The starting design is a 68-residue minibinder with four helices, set against an HPt domain-containing protein from the TACK group.

Target sequence: MSLVSKKETEEFLETLFRNRLTEAERILQQLTEKYPEDSRYLHALRGIYLSYVGEDKDSLLHTIYTNEIHRKNIRKIAEHFKTLEGLLGLNDRFFQAWQTVLSLVDKLPEPQKIKPQQTSYT

Starting design: SDEEELKEIAKKLSKIAGISEENMRKILEHVRSFDDKELRLLILQSLVPDKEGRREVKEIVEDFLEEA

Folding the sequences together gives this model.
Amino acid sequence: MSLVSKKETEEFLETLFRNRLTEAERILQQLTEKYPEDSRYLHALRGIYLSYVGEDKDSLLHTIYTNEIHRKNIRKIAEHFKTLEGLLGLNDRFFQAWQTVLSLVDKLPEPQKIKPQQTSYT
Amino acid sequence: SDEEELKEIAKKLSKIAGISEENMRKILEHVRSFDDKELRLLILQSLVPDKEGRREVKEIVEDFLEEA
């Protein structure tokens, strides 16, 4: 039973946030092929990929990088996903994926496509 | 009633997110307890991968989540 690792998740997100979109999509496809039994985890990562590429300002991913209050409360958000995992049954990989992603936020580069509104600078 | 509204919302979200009605009720009850009302919606929207699905979630739950 093979599962996507935290390191593989970090590599995907780092590539994505550096705006290497073709490479990020390829990594996601390779993980999908390598881990066919981890579909719930990859469903979460695919949702993140789509929300990043589509610049979905109402997504959780976008909000944690643009909303200072939510950025400071990342651990509380992760605790909510842990609670939901427990409510629905242990080891639901979708909720584990979000817990993993949120644990990586402080290590990852700032996402290039997700920036607060900015005025012109000289 | 609140109970009947929750049941109907759980049914609609179950179809969108591919989560059983029972589990969706548990999720809705937990999410509604959040002090942070914006986070209620964000967690529910995270259950679906696409922008259209997240828009549908918002439309279904918007009034339910805004109750005092």

All structures and outcomes here are computed, and none has been tested in an experiment.

The binder's second helix lies along target Leu84, Leu87 and Leu88. Its third helix meets a largely hydrophobic surface that includes target Leu60, Ile77, Phe81, Phe95 and Trp98. From the fourth helix, binder Arg54 forms a salt bridge with target Asp56. Below, residues belong to the binder unless marked as the target's.

## Round 1

Is H30A an improvement over the starting design for binding the target?

Prediction: Yes, an improvement. In helix 2, His30 hydrogen-bonds to target His80 and rests against target Thr83, Leu84 and Leu87, whereas Ala30 only grazes the two leucines. Elsewhere, Phe34 gains target Leu84, Ile43 gains target His80, and Asp35 forms a salt bridge with target Lys76. Removing the rigid, polar ring may let these neighbors settle closer. This variant becomes the running best.

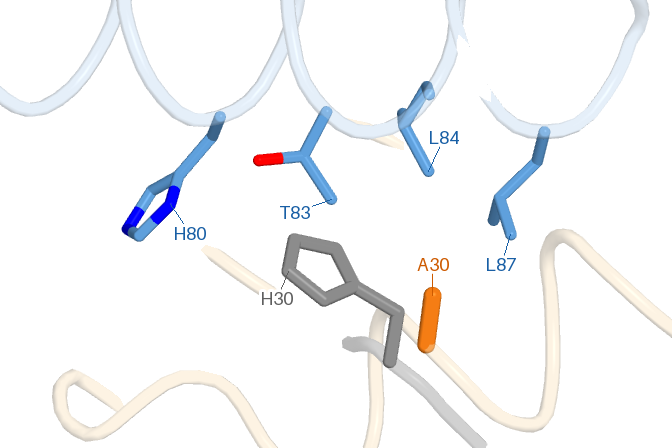
H30A, with the old side chain gray, the new one orange, and target His80, Thr83, Leu84 and Leu87 blue. Here and below, any dashes link polar atoms that lie close in one sampled model; the text counts only contacts that most of the models share.

## Round 2

How is binding affected by N23L/L39Q?

Prediction: Negatively. Position 23 in helix 2 touches target Leu88 either way. In helix 3, Gln39 keeps leucine's contacts with target His70 and Ile77 and adds hydrogen bonds to target His70 and His80. Those bonds may not repay the cost of stripping water from an amide, though neither edit is tested alone.

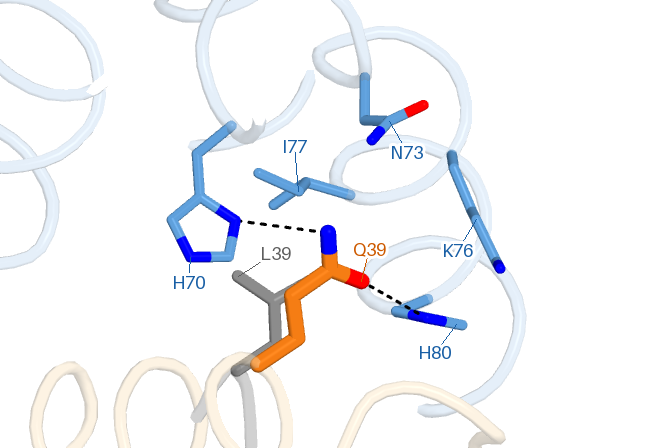
L39Q beside target His70, Ile77 and His80.

## Round 3

Does I9V leave binding increased, decreased or unchanged?

Prediction: Essentially unchanged. Neither side chain at this helix 1 position makes lasting contact with the target, and the running best keeps Ile9.

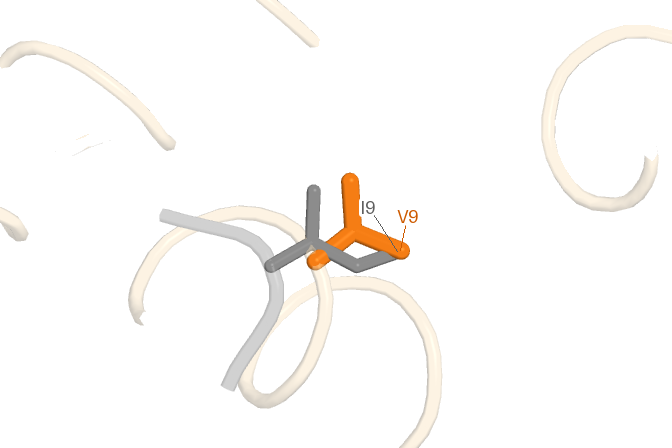
I9V, with no target residue near enough to draw.

## Round 4

Can I order A17P/I27M/V31A/L39M without worrying about losing binding?

Prediction: No, binding likely drops sharply. Pro17 loses alanine's faint contact with target Arg40, and Ala31 in helix 2 loses valine's hold on target Leu84. Met27 adds that leucine to its contacts, while Met39 trades target His70 for target Lys76 and His80. The gap at position 31 and a proline straining helix 1 are both plausible costs, but this round cannot separate them.

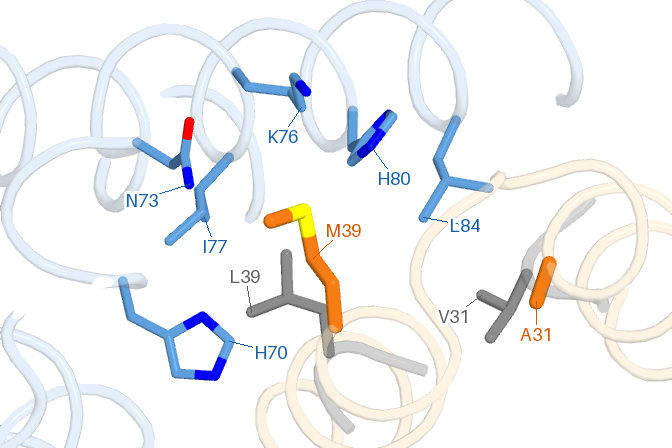
L39M and V31A with target His70, Lys76, Ile77, His80 and Leu84.

## Round 5

Does I27F/K51R outperform the running best at binding?

Prediction: No, it underperforms. In helix 2, Phe27 keeps target Leu88 and Phe95 and adds target Leu84. In helix 4, Arg51 stays against target Asp56 and hydrogen-bonds to the backbone of target Gly54. However, Asp35 loses its salt bridge and Ser46 leaves target Leu60, so the larger side chains may shift how the binder sits.

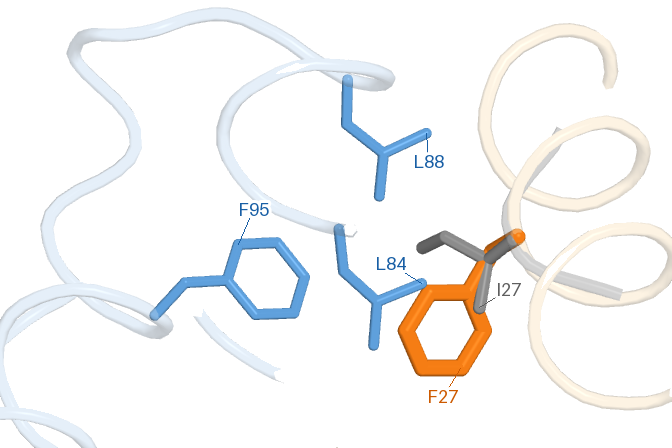
I27F among target Leu84, Leu88 and Phe95.

## Round 6

Is K26Y likely to gain or lose affinity for the target?

Prediction: Likely neither; affinity probably holds. Lysine and tyrosine alike only brush target Leu87 from helix 2, so the ring seems to find little surface to cover. Lys26 stays.

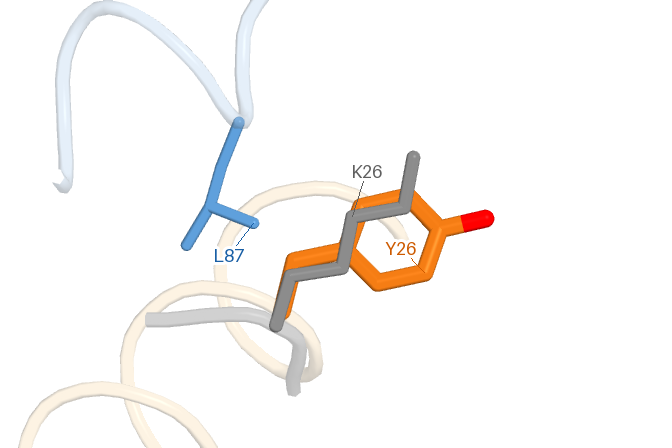
K26Y near target Leu87.

## Round 7

Is V31A alone an improvement over the running best?

Prediction: No, it's a step backward. Val31 sits against target Leu84, which alanine cannot steadily reach. The two lost methyl groups appear to supply useful hydrophobic contact, which probably accounts for part of the larger drop in round 4.

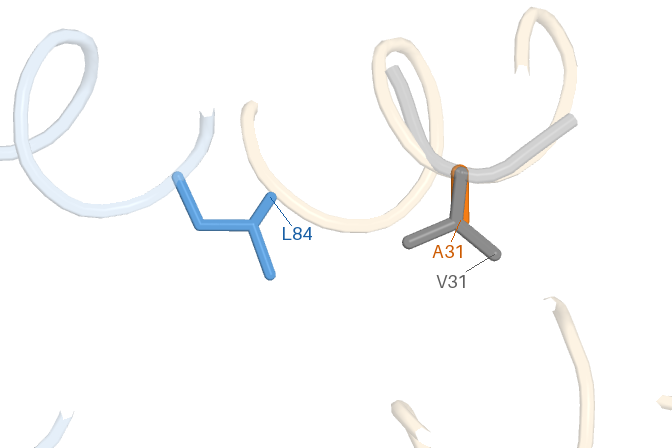
V31A facing target Leu84.

## Round 8

How does D35Q/L39Q affect binding?

Prediction: Negatively. In the loop before helix 3, Gln35 gives up the salt bridge to target Lys76. Gln39 again hydrogen-bonds to target His70 and His80. Both variants containing L39Q fare worse, suggesting that the site beside target Ile77 prefers leucine, although each carries a second edit.

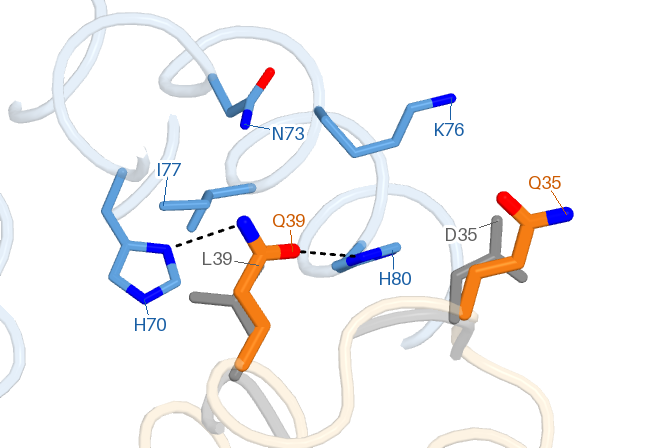
L39Q and D35Q with target His70, Lys76, Ile77 and His80.

## Round 9

Is binding increased, decreased or unchanged by I19V/E38L/L42M/L47A?

Prediction: Greatly decreased. Three of the edits fall in helix 3. Leu38 cannot make glutamate's hydrogen bond to target His70, Met42 swaps target Thr63 for target Asp58, and Ala47 loses target Phe95 while gaining a backbone hydrogen bond to target His43. Loop position 19 still just skims target Arg40. Several losses along one helix may add up.

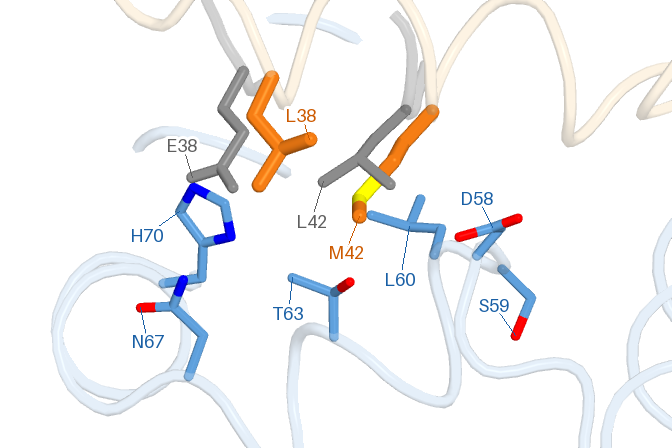
L42M and E38L with target Asp58, Leu60, Thr63 and His70.

## Round 10

Can I order I43R and expect to keep binding?

Prediction: No, binding likely falls steeply. Ile43, in the middle of helix 3, nestles against target His80 and Phe81. With arginine there, no reliable bound arrangement emerges. A long, charged side chain probably cannot be buried against these rings.

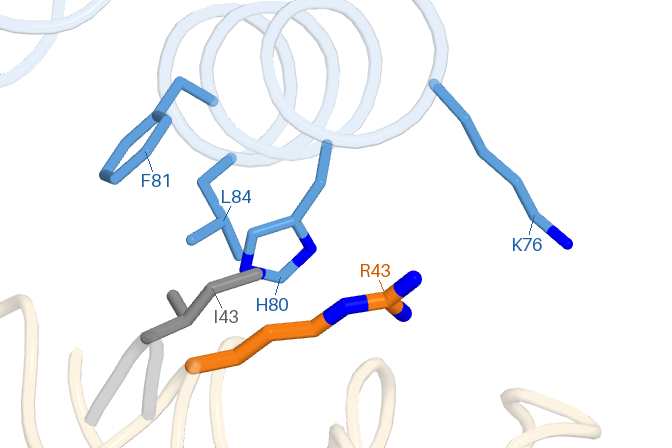
I43R with target Lys76, His80, Phe81 and Leu84.

## Round 11

Does S46T outperform the running best at binding?

Prediction: Yes, it outperforms. Ser46 in helix 3 touches target Leu60 and Trp98. Threonine keeps both and also reaches target Phe94, so its extra methyl group plausibly fills a small hydrophobic gap. S46T joins H30A in the running best.

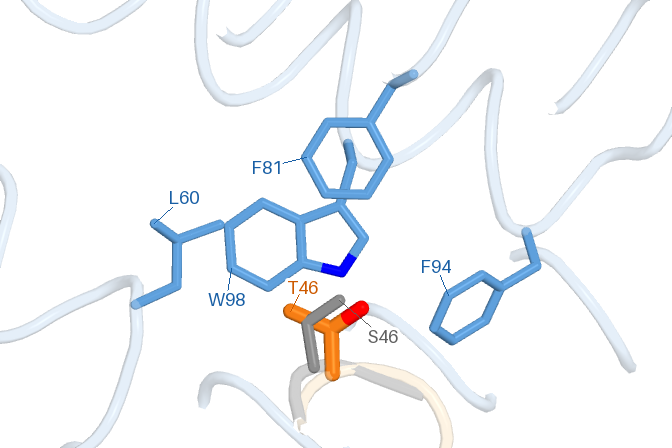
S46T among target Leu60, Phe81, Phe94 and Trp98.

## Round 12

Should E21P/E29K/A30M/V61A gain or lose affinity?

Prediction: It is likely to gain affinity. Ala30 contacts only target Leu87, while Met30 spans target Thr83, Leu84 and Leu87. Flexible, nonpolar methionine may cover this patch more comfortably than the original histidine. Positions 21 and 29 in helix 2 and 61 in helix 4 stay clear of the target but could affect the fold, so the gain belongs to the set. All four edits carry forward.

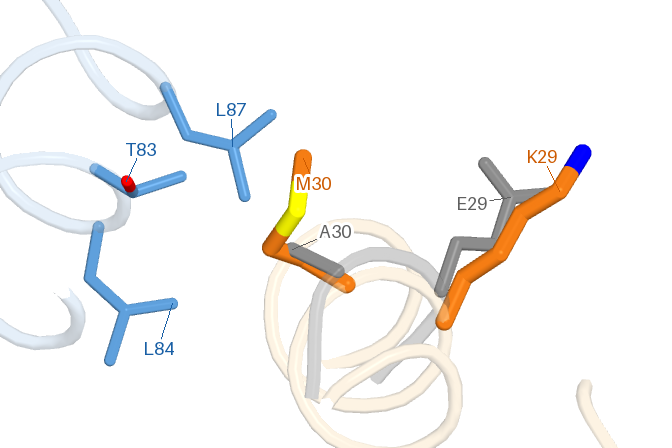
A30M and E29K with target Thr83, Leu84 and Leu87.

## Round 13

Does D35E improve on the running best?

Prediction: No, it's on par. Glutamate keeps the charge but loses the salt bridge to target Lys76, which therefore seems dispensable. That makes L39Q the likelier cause of the drop in round 8. Asp35 stays.

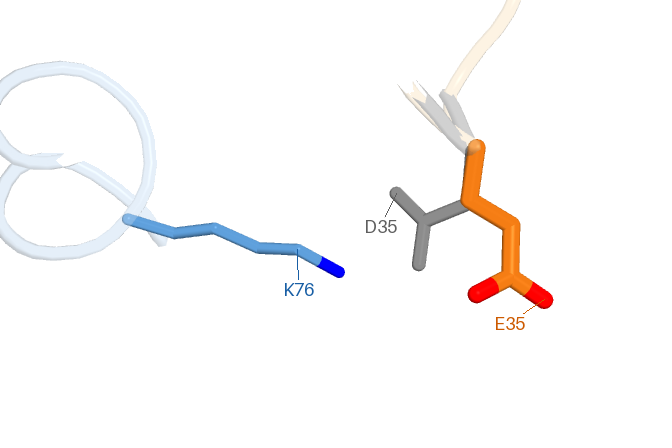
D35E near target Lys76.

## Round 14

How is binding affected by P49L?

Prediction: It isn't, really. In the loop after helix 3, leucine keeps proline's contact with target His43 and adds target Arg46. The extra contact brings no evident benefit, and Pro49 is retained.

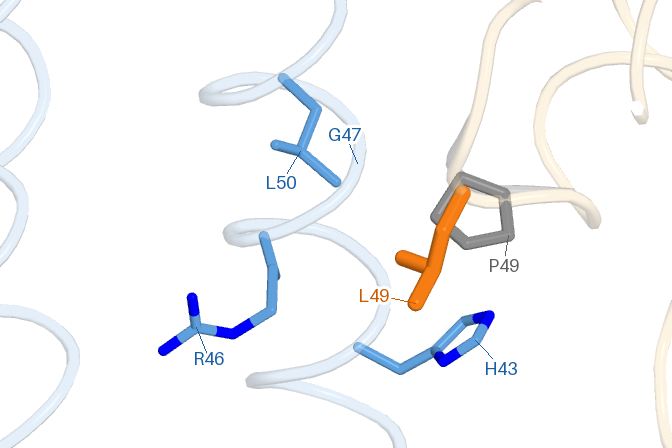
P49L beside target His43, Arg46, Gly47 and Leu50.

## Round 15

Does D35P/L47G leave binding increased, decreased or unchanged?

Prediction: Decreased. Pro35 loses the salt bridge and only grazes target His80. Gly47 gains a backbone hydrogen bond to target His43 but gives up leucine's contacts with target Phe94 and Phe95. Given round 13, uncovering those rings looks costlier than losing the bridge, though proline and glycine could also disturb the backbone.

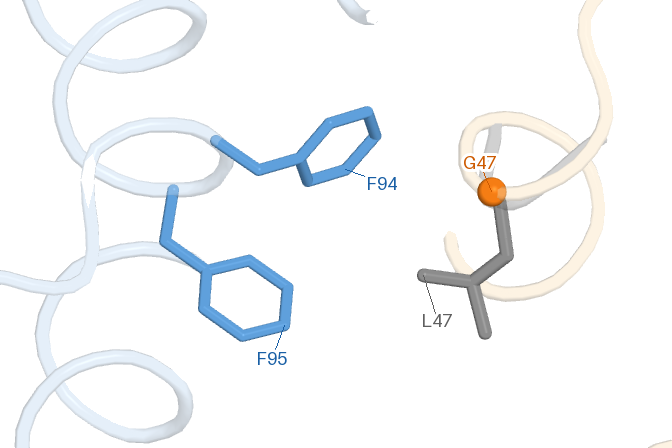
L47G opposite target Phe94 and Phe95.

## Round 16

Can I order N23S without worrying about losing binding?

Prediction: Yes, binding should hold steady. Asn23 lies against target Leu88, which the shorter serine hardly reaches, so this contact seems to contribute little. The running best keeps Asn23.

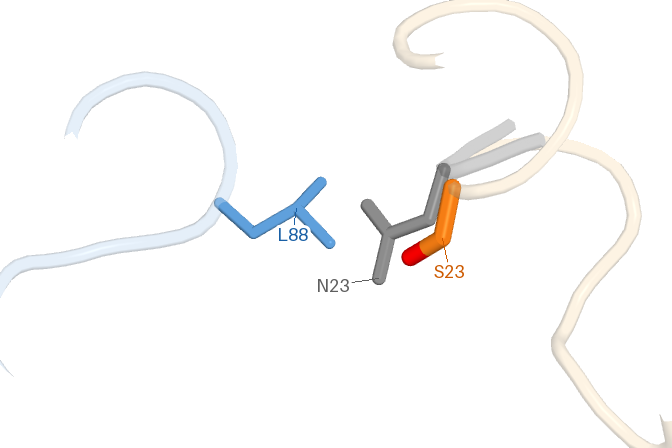
N23S near target Leu88.

## Round 17

Does I19M/E67S bind better than the running best?

Prediction: Yes, it comes out ahead. Neither loop position 19 nor position 67 in helix 4 holds a contact with the target before or after, so the contacts do not explain the gain. Both edits carry forward.

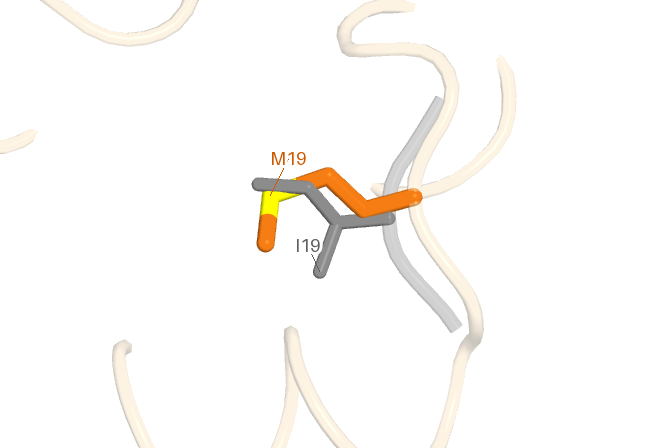
I19M, with no target residue close enough to show.

## Round 18

Is E38F likely to gain or lose affinity?

Prediction: Likely to lose affinity. Glu38 both touches and hydrogen-bonds to target His70. Phenylalanine stays in contact and adds target Thr63, but forfeits the bond. This site appears to want a polar partner, which also fits the result with E38L in round 9.

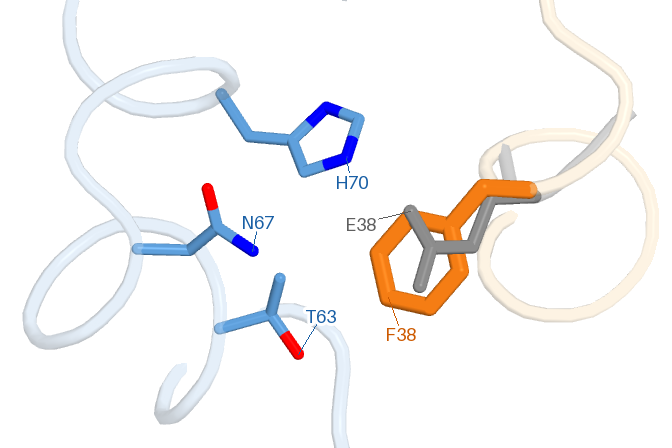
E38F with target Thr63, Asn67 and His70.

## Round 19

Is V31M/F34E an improvement over the running best?

Prediction: No, it's a large step backward. Val31 and loop residue Phe34 both cover target Leu84, and neither replacement does. Met31 merely brushes target His80, while Glu34 hydrogen-bonds to it. Contacts shift elsewhere too: Asp35 and Glu38 lose their polar bonds, and Thr46 trades target Phe94 for target Phe81. Breaking up this hydrophobic cluster probably unsettles the wider interface.

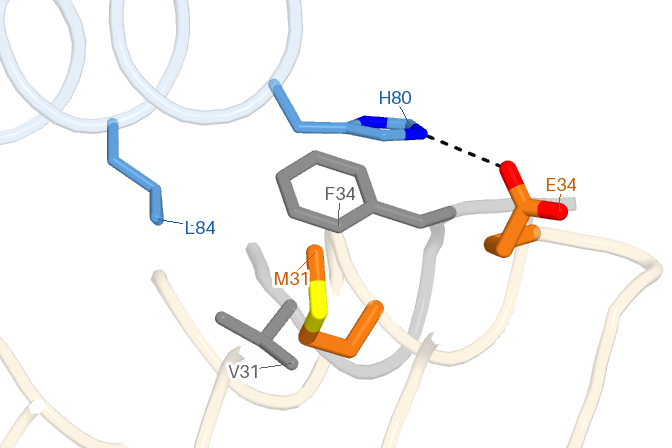
F34E and V31M beside target His80 and Leu84.

## What this target wants

The overall best is the design from round 17, which is predicted to bind far better than the start. It carries I19M/E21P/E29K/H30M/S46T/V61A/E67S.

Final design: SDEEELKEIAKKLSKIAGMSPENMRKILKMVRSFDDKELRLLILQTLVPDKEGRREVKEIAEDFLESA

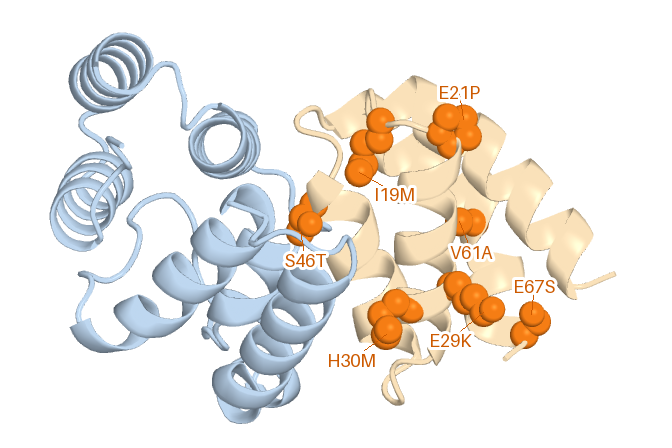
The final complex, with the target pale blue, the binder pale orange, and side chains that differ from the start as orange spheres.

The predictions favor a closely fitted, mostly nonpolar face on helix 3. Ile43 meets target His80 and Phe81, and Thr46 fits among target Leu60, Phe94 and Trp98. Combined edits also support keeping leucines at positions 39 and 47, and less directly at 42. Around target Leu84 and Leu87, the favored cover is Val31 and Phe34, with alanine or methionine in place of histidine at position 30.

Among polar contacts, the predictions support Glu38 as a hydrogen-bond partner for target His70. The Asp35 salt bridge appears optional, and the one from Arg54 to target Asp56 persists but is never tested. Positions 9, 23, 26 and 49 tolerate the single edits tried.

The predictions argue against putting a charge at position 43, shrinking Val31, or making position 38 hydrophobic. With less certainty, they also disfavor shrinking Leu47 and trading the nonpolar side chains at 34 or 39 for polar ones, even when the trade adds hydrogen bonds.